Biochemist: Which surface of the target, a DUF4286 family protein, does this antibody Fv cover?

Structural biologist: A helical face, together with neighbouring strands and loops. The structures here are all predicted, and each effect on binding is a computational judgement of the modelled interface, with nothing measured.

Biochemist: The target sequence is: MIYYYVQISVNTAVQTDWIQWMMETHIPDVVATGHFKNCYFQQVIDPQPTNEKVEFLVVYECDSVETLRKYRENDAPKLMAEHEKKFGGTFEAKRFVGAPLKIPEGKVRF

The starting design is: VH: QVQLQQPGAELVQPGTSVRLSCKASGYTYRRYYMHWVKQRPGQGLEWIGEIDFGDGETNYNEKFKTKATLTVDKSSSTAYMQLSSLTSEDSAVYYCTRSLKMFRVLFYWGQGTLVTVSA VL: DIQMTQSPASLSASVGETVTITCRASGNIDYAVAWYQQKQGKSPQLLVYNVYNRNDGVPSRFSGSESGTQYSLKINSLQPEDFGSYYCQHYYDSPLTFGSGTKLELK

Predicted complex (target, then binder):
């Protein structure tokens, strides 16, 4: 299991339109590609929103790096282009991928 | 732009029923709830219930479960609320208001229908 | 059912003053709180949701905050158009419930 993180900074002036579009259209379209097991849509509450920016985190669960590569090659360009077409200039996105570090079960010596 | 159109007023007699309409403009199907809210003169807001535009599934406030019946006509993007067995307690403004199913913030409001129940 | 206990019921203030309206939830609602403004003879309008998020077009003099189960709407430097009624509301679960309202009057 790996986790695909999209951290999105959105201009406060458009946040309501953006939130509604994300929930109504964009996230469902990403999930409909079939590459992700789960999606979590979160607002960053600490630090709190400013008068200019609101921060969000979208987290997708993915089976493998290979599955994510297929998404990025086959589906992501169109979906990212749709996001840019509708909200370009009003958001910034930072993307990263995490794999869990396995913590040994039982006693841990430090 | 989303707009919710409601008739301005309805004058009705006690013991009768009335059906209020709420016509939504713009894109209003499967991911939306239409909510209905009651406000008596000089009083606060009471949530009556919600209906799924996609499948017609409803959730009612228990207080209104026998008073109100919610329906939708998906082809005309119109939600309806029928109020039955009208009494003076039903004299109020009734608003329709819309949310996402996944996010039940009431973003858009109709102008309200004033229902007056009088002999 | 989760209740929203809103205070004060009425508030008199002058243009330029700062006011705070408070709601206390009877149970945990996380951040699922909205605030509405209703002017005389008009429908309610969304001001703030998710505690902190101003609806598009709402002036920055409106801000929300929380402390435990208490939620507040603050209006800095009141303008003439801010007088009217204010309602909090939770959307955590069913039924959705509103606070009893605060009538903000010019004094």

I'll write H: and L: for the binder's heavy and light chains, leave target residues unprefixed, and number sequentially along each chain. Each candidate is compared with the baseline, the best design so far.

H:R31 in CDR-H1 grazes E24 and P28, while L:N50 in CDR-L2 hydrogen-bonds to Q43. How do H:R31S and L:N50K alter recognition?

Structural biologist: Predicted recognition worsens sharply, and the binder has no reliable placement. Losing the bond to Q43 could be responsible, but this pair cannot separate the two mutations.

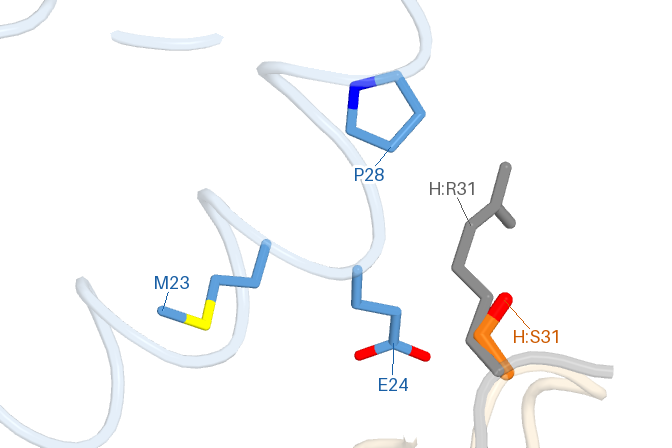
H:R31S laid onto the baseline pose near M23, E24 and P28, with the old side chain gray, the new one orange and target residues blue. These views use one predicted model apiece and draw its polar contacts as dashes; the text goes by what most predictions agree on, which may be fewer bonds.

Biochemist: If L:N50S alone were made, replacing that partner of Q43, would binding suffer?

Structural biologist: Yes, predicted binding suffers badly, with no dependable pose. Serine can form hydrogen bonds, but it is shorter and lacks the amide, so it probably cannot engage Q43 as asparagine does.

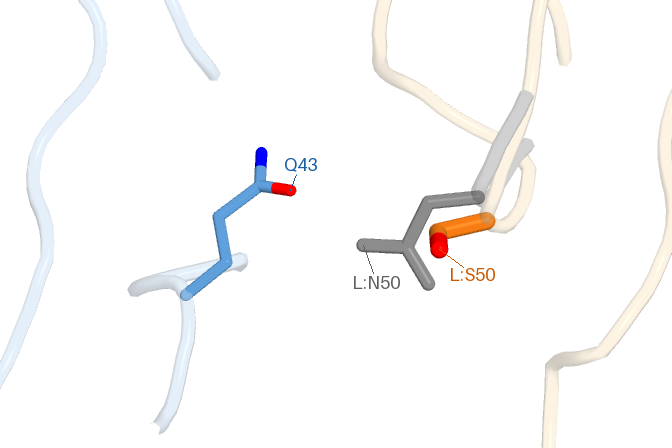
L:N50S beside target Q43.

Biochemist: H:F107 in CDR-H3 rests against T16 and Q20. Is H:F107N a neutral change?

Structural biologist: Yes, roughly neutral in the prediction, so the baseline stays. The asparagine hydrogen-bonds to Q20, while H:Y108 stops packing on Q20 and L:R54 loses a bond to N51. The new polar contact may offset those losses.

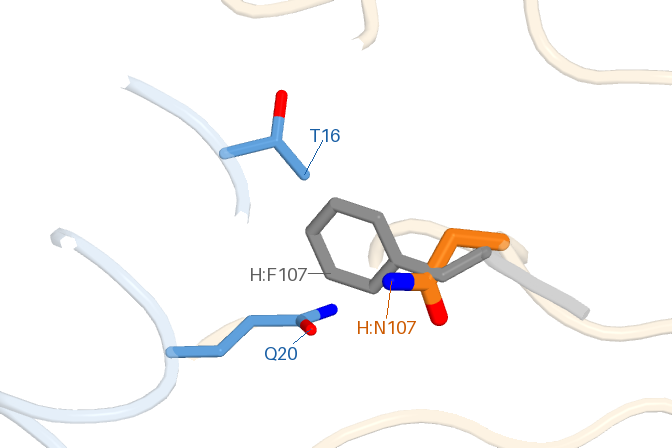
H:F107N with target T16 and Q20.

Biochemist: H:L100 in CDR-H3 lies against Q20, M23 and E24. What happens to recognition with H:L100T plus L:N50L, which again replaces the partner of Q43?

Structural biologist: It is predicted to be much worse, and no convincing complex emerges. Threonine offers the helix less nonpolar surface, and leucine's side chain cannot hydrogen-bond to Q43. Either could matter.

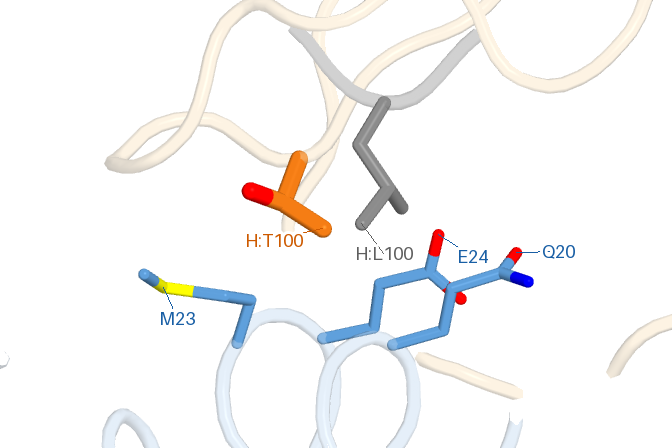
H:L100T with target Q20, M23 and E24.

Biochemist: H:F103 packs on M23, H:Y108 both packs on and hydrogen-bonds to Q20, and L:Y31 in CDR-L1 leans on I45. Would binding suffer with H:F103L, H:Y108T and L:Y31Q?

Structural biologist: Yes, a large loss is predicted, with the pose left uncertain. Removing three aromatic rings probably strips away too much packing, though I cannot apportion the effect.

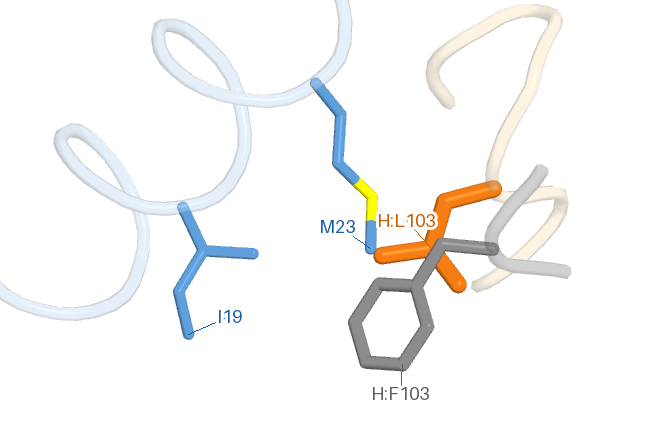
H:F103L with target I19 and M23.

Biochemist: H:K101 has no consistent target contact, and H:F103 sits on M23. L:D56 packs on V14 and T16 and bonds to the backbone of T16 and D17, close to D17's negative charge. Are H:K101R, H:F103M and L:D56G together neutral?

Structural biologist: No, they are predicted to be beneficial, and all three enter the baseline. H:R101 still has no consistent contact, H:M103 keeps the packing on M23, and L:G56 only brushes T16. L:R54 loses its bond to N51. Relieving repulsion between the two aspartates may outweigh the lost contacts, but no mutation is isolated here.

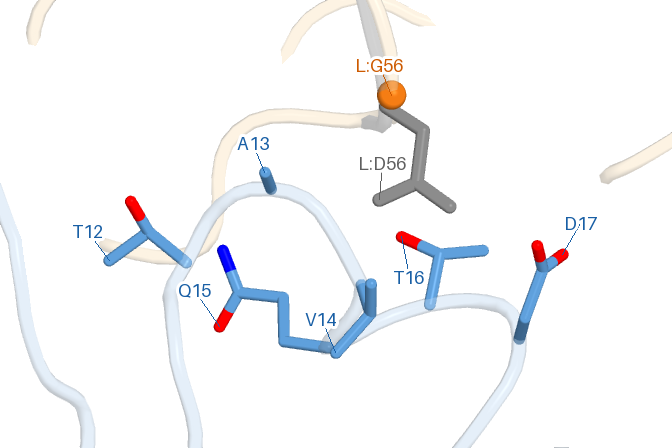
L:D56G beside the target stretch from T12 to D17.

Biochemist: In CDR-L2, L:Y52 covers I45, Q48 and P49 and hydrogen-bonds to Q48. L:N53 packs on Q15 and bonds to Q43. How do L:Y52N and L:N53T affect recognition?

Structural biologist: Modelled recognition deteriorates greatly, leaving no trustworthy pose. The pair removes a broad ring from the target loop and an amide from beside Q43, and both losses are plausible causes.

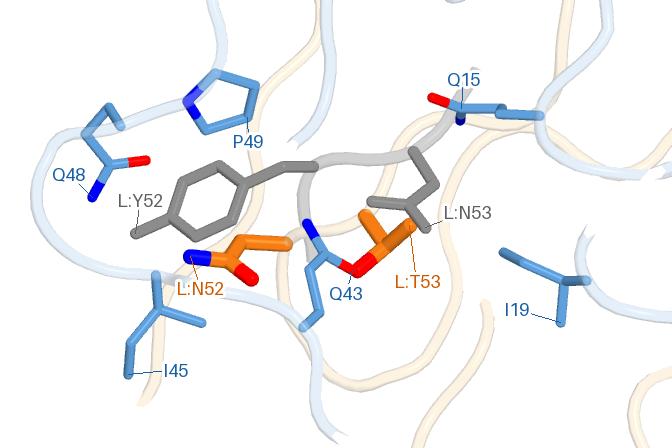
L:Y52N and L:N53T with target Q15, I19, Q43, I45, Q48 and P49.

Biochemist: Would binding suffer with H:F107L, at the contact with T16 and Q20, plus L:N50G, at the bond to Q43?

Structural biologist: Yes, severely, according to the prediction, which finds no settled arrangement. Glycine has no side chain to offer Q43. Since serine there is enough to upset the model, this says little about H:L107.

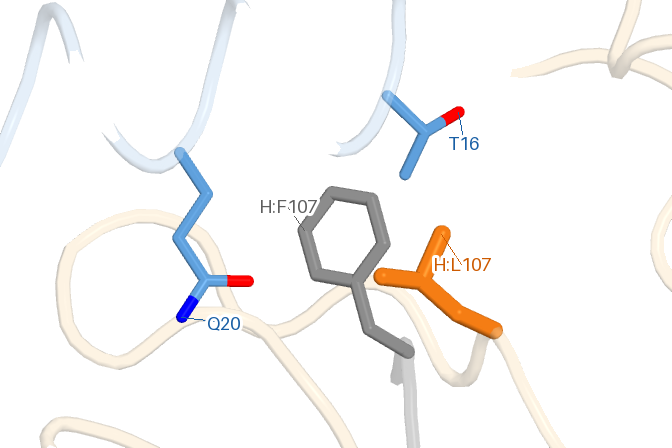
H:F107L with target T16 and Q20.

Biochemist: L:N55 hydrogen-bonds to T16 in the starting design but only skims it in this baseline. Is L:N55Q neutral when paired with H:F107S, which replaces the ring on T16 and Q20?

Structural biologist: No, the pair is computed to be highly detrimental, and the binder's position is unresolved. Both sit by T16, so altering them together may disturb that patch. Losing the ring is an insufficient explanation, because H:F107N is tolerated.

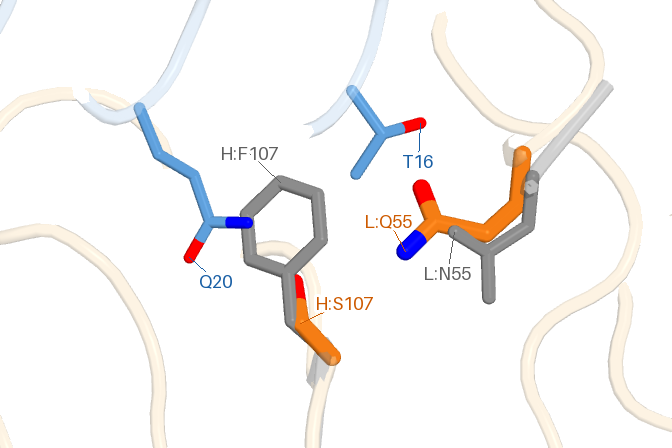
H:F107S and L:N55Q laid onto the baseline pose near T16 and Q20.

Biochemist: H:Y27 in CDR-H1 just reaches T25, and L:N53 contacts Q15 and Q43. How does recognition respond to H:Y27R with L:N53E?

Structural biologist: The prediction is far worse, with no credible docking. Glutamate is longer, charged and unable to donate a side-chain hydrogen bond, which may not suit Q43. The arginine could also unsettle its own loop.

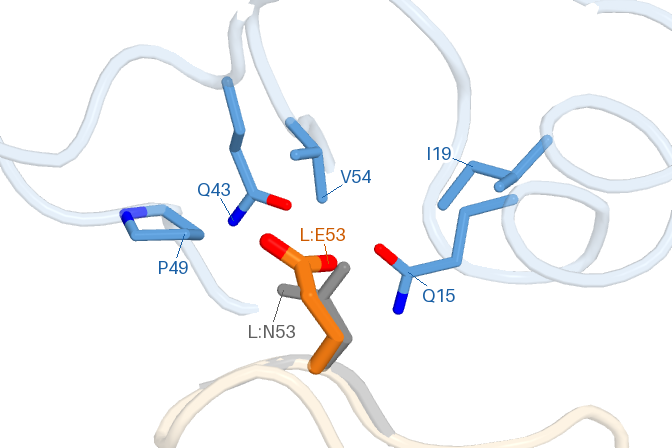
L:N53E laid onto the baseline pose near Q15, I19, Q43, P49 and V54.

Biochemist: If H:F107Y added a hydroxyl to the ring on T16 and Q20, would binding suffer?

Structural biologist: No, it is expected to hold about steady, and the baseline is unchanged. Tyrosine packs on the same two residues, while H:R31 loses its packing on P28. The hydroxyl seems to add nothing useful.

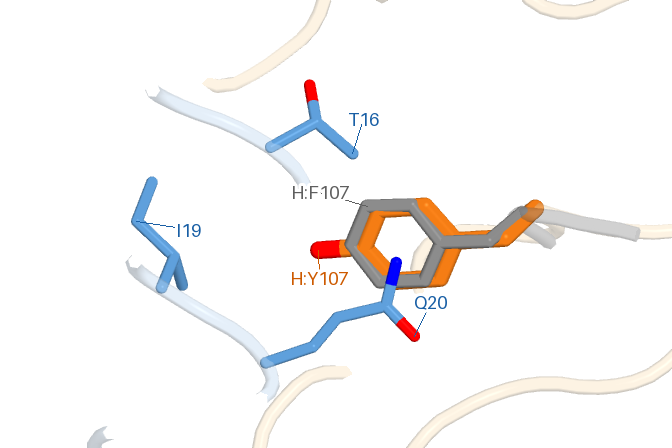
H:F107Y with target T16, I19 and Q20.

Biochemist: In this baseline H:R31 packs on E24 and P28 and bonds to the E24 backbone. H:Y32 lightly touches E24, and H:M103 rests on M23. Is the combination of H:R31K, H:Y32E and H:M103D neutral?

Structural biologist: No, it is strongly detrimental in the model, which cannot place the binder with confidence. Glutamate near E24 could be repelled, and aspartate is a poor match for nonpolar M23, although neither is examined alone.

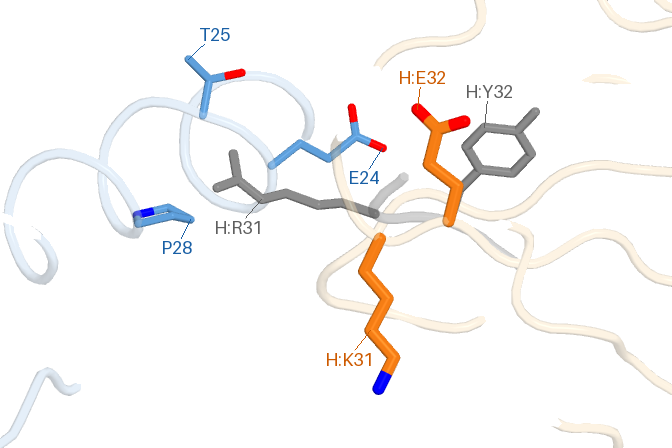
H:R31K and H:Y32E laid onto the baseline pose near E24, T25 and P28.

Biochemist: H:M102 in CDR-H3 makes glancing contact with M23. How does H:M102I alter recognition?

Structural biologist: Predicted recognition worsens. Isoleucine does pack on M23, but H:R31 loses its packing on P28. Branching next to the backbone might shift the loop, so a closer local contact need not help the whole interface.

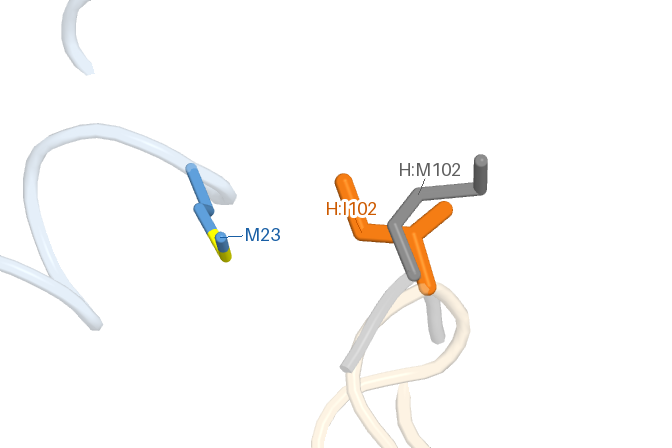
H:M102I beside target M23.

Biochemist: H:Y32 and L:N55 only brush E24 and T16, respectively. Would H:Y32E with L:N55L hurt binding?

Structural biologist: Yes, predicted binding falls steeply, and no pose is reliable. Such light contacts hardly explain it. Repulsion from E24 is again possible, as is a change in the shape of CDR-L2.

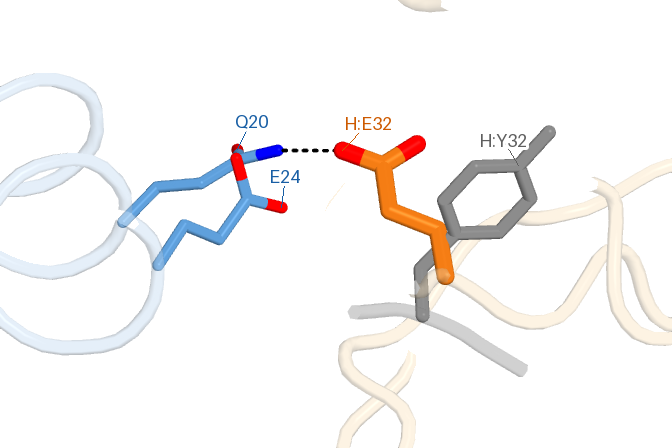
H:Y32E with target Q20 and E24.

Biochemist: L:Y52 packs on I45, Q48 and P49, with a hydrogen bond to Q48. Is L:Y52F neutral?

Structural biologist: No, it is predicted to help, and it joins the baseline. Phenylalanine keeps all three packing contacts without the hydrogen bond. The ring appears to be what counts, and the hydroxyl may cost more to pull out of water than its bond repays.

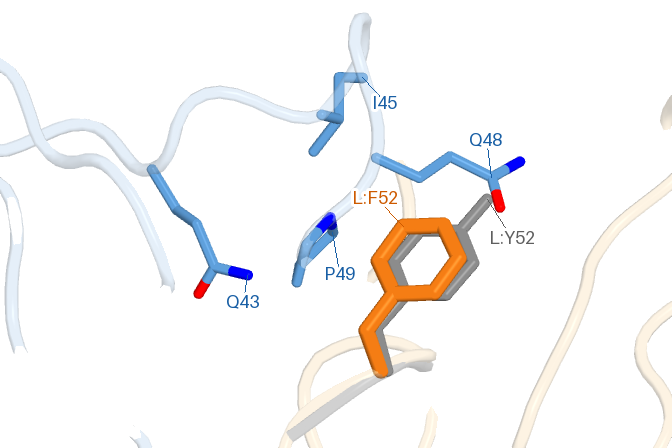
L:Y52F with target Q43, I45, Q48 and P49.

Biochemist: H:R31 now only grazes E24. The framework residue L:Y49 packs on T16 and I19 and hydrogen-bonds to T16, while L:R54 bonds to Q15 through its backbone. What do H:R31K, L:Y49L and L:R54T do to recognition?

Structural biologist: Computed recognition drops a long way, without a well-defined pose. I suspect L:Y49L, which removes both ring and hydroxyl from the helix, whereas a backbone bond could survive substitution. The other two mutations cannot be excluded.

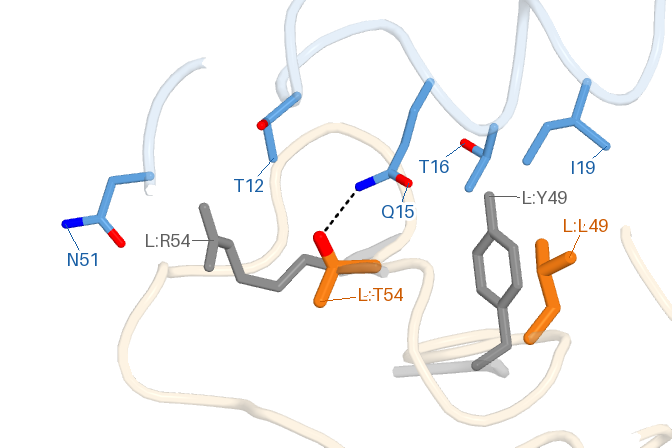
L:Y49L and L:R54T with target T12, Q15, T16, I19 and N51.

Biochemist: Neither H:M102 nor L:Y92, in CDR-L3, has a persistent target contact in this baseline. Would binding suffer with H:M102L and L:Y92K?

Structural biologist: No, predicted binding improves, and both are kept. H:L102 just touches M23, and L:K92 has no persistent contact, so the contacts don't explain the gain. Leucine branches farther from the backbone than isoleucine and may suit the loop better, but the lysine could equally be responsible.

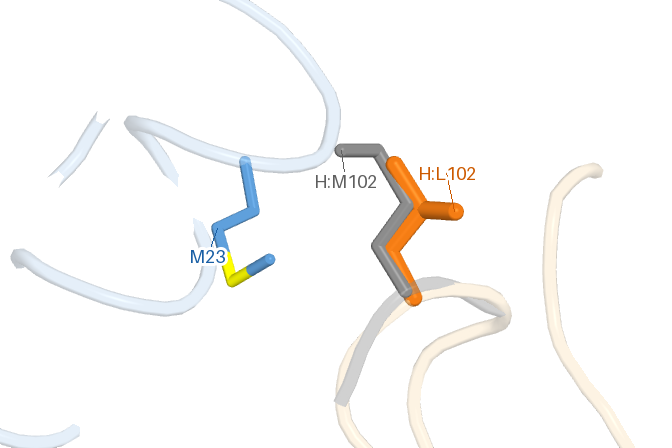
H:M102L beside target M23.

Biochemist: Which design comes out best overall?

Structural biologist: That last candidate, carrying H:K101R, H:M102L, H:F103M, L:Y52F, L:D56G and L:Y92K. It is predicted to bind far better than the start, though confidence in its interface is only moderate.

Its sequence is: VH: QVQLQQPGAELVQPGTSVRLSCKASGYTYRRYYMHWVKQRPGQGLEWIGEIDFGDGETNYNEKFKTKATLTVDKSSSTAYMQLSSLTSEDSAVYYCTRSLRLMRVLFYWGQGTLVTVSA VL: DIQMTQSPASLSASVGETVTITCRASGNIDYAVAWYQQKQGKSPQLLVYNVFNRNGGVPSRFSGSESGTQYSLKINSLQPEDFGSYYCQHYKDSPLTFGSGTKLELK

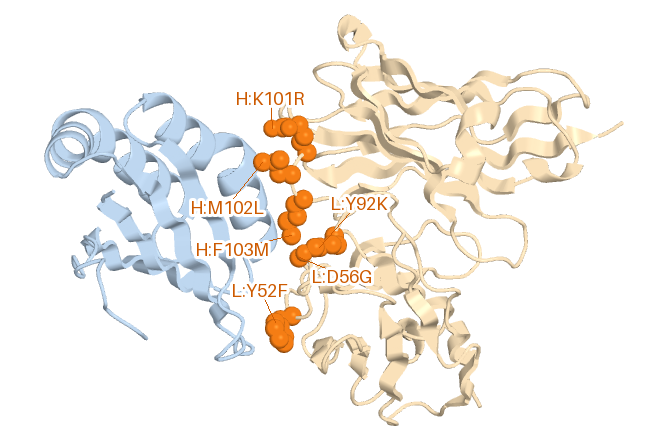
The final complex, with the target pale blue, the binder pale orange and side chains that differ from the start as orange spheres.

Biochemist: So what does this target want from a binder?

Structural biologist: The predictions favor amides facing Q43, most clearly L:N50, with L:N53 supported only by combined mutations. They favor a nonpolar ring, L:F52, over I45, Q48 and P49, with L:Y31 also on I45.

Along the helix, the best model uses nonpolar H:L100 and H:M103 around M23, and tyrosines that both pack and hydrogen-bond: L:Y49 at T16, H:Y108 at Q20 and H:Y29 at T25. L:R54 bonds to Q15 and N51. H:F107 is more forgiving, accepting tyrosine or asparagine.

The predictions argue against replacing L:N50, putting isoleucine at H:102 or removing several contacting rings at once. More tentatively, they favor keeping L:N55 and avoiding acidic side chains near D17, M23 and E24.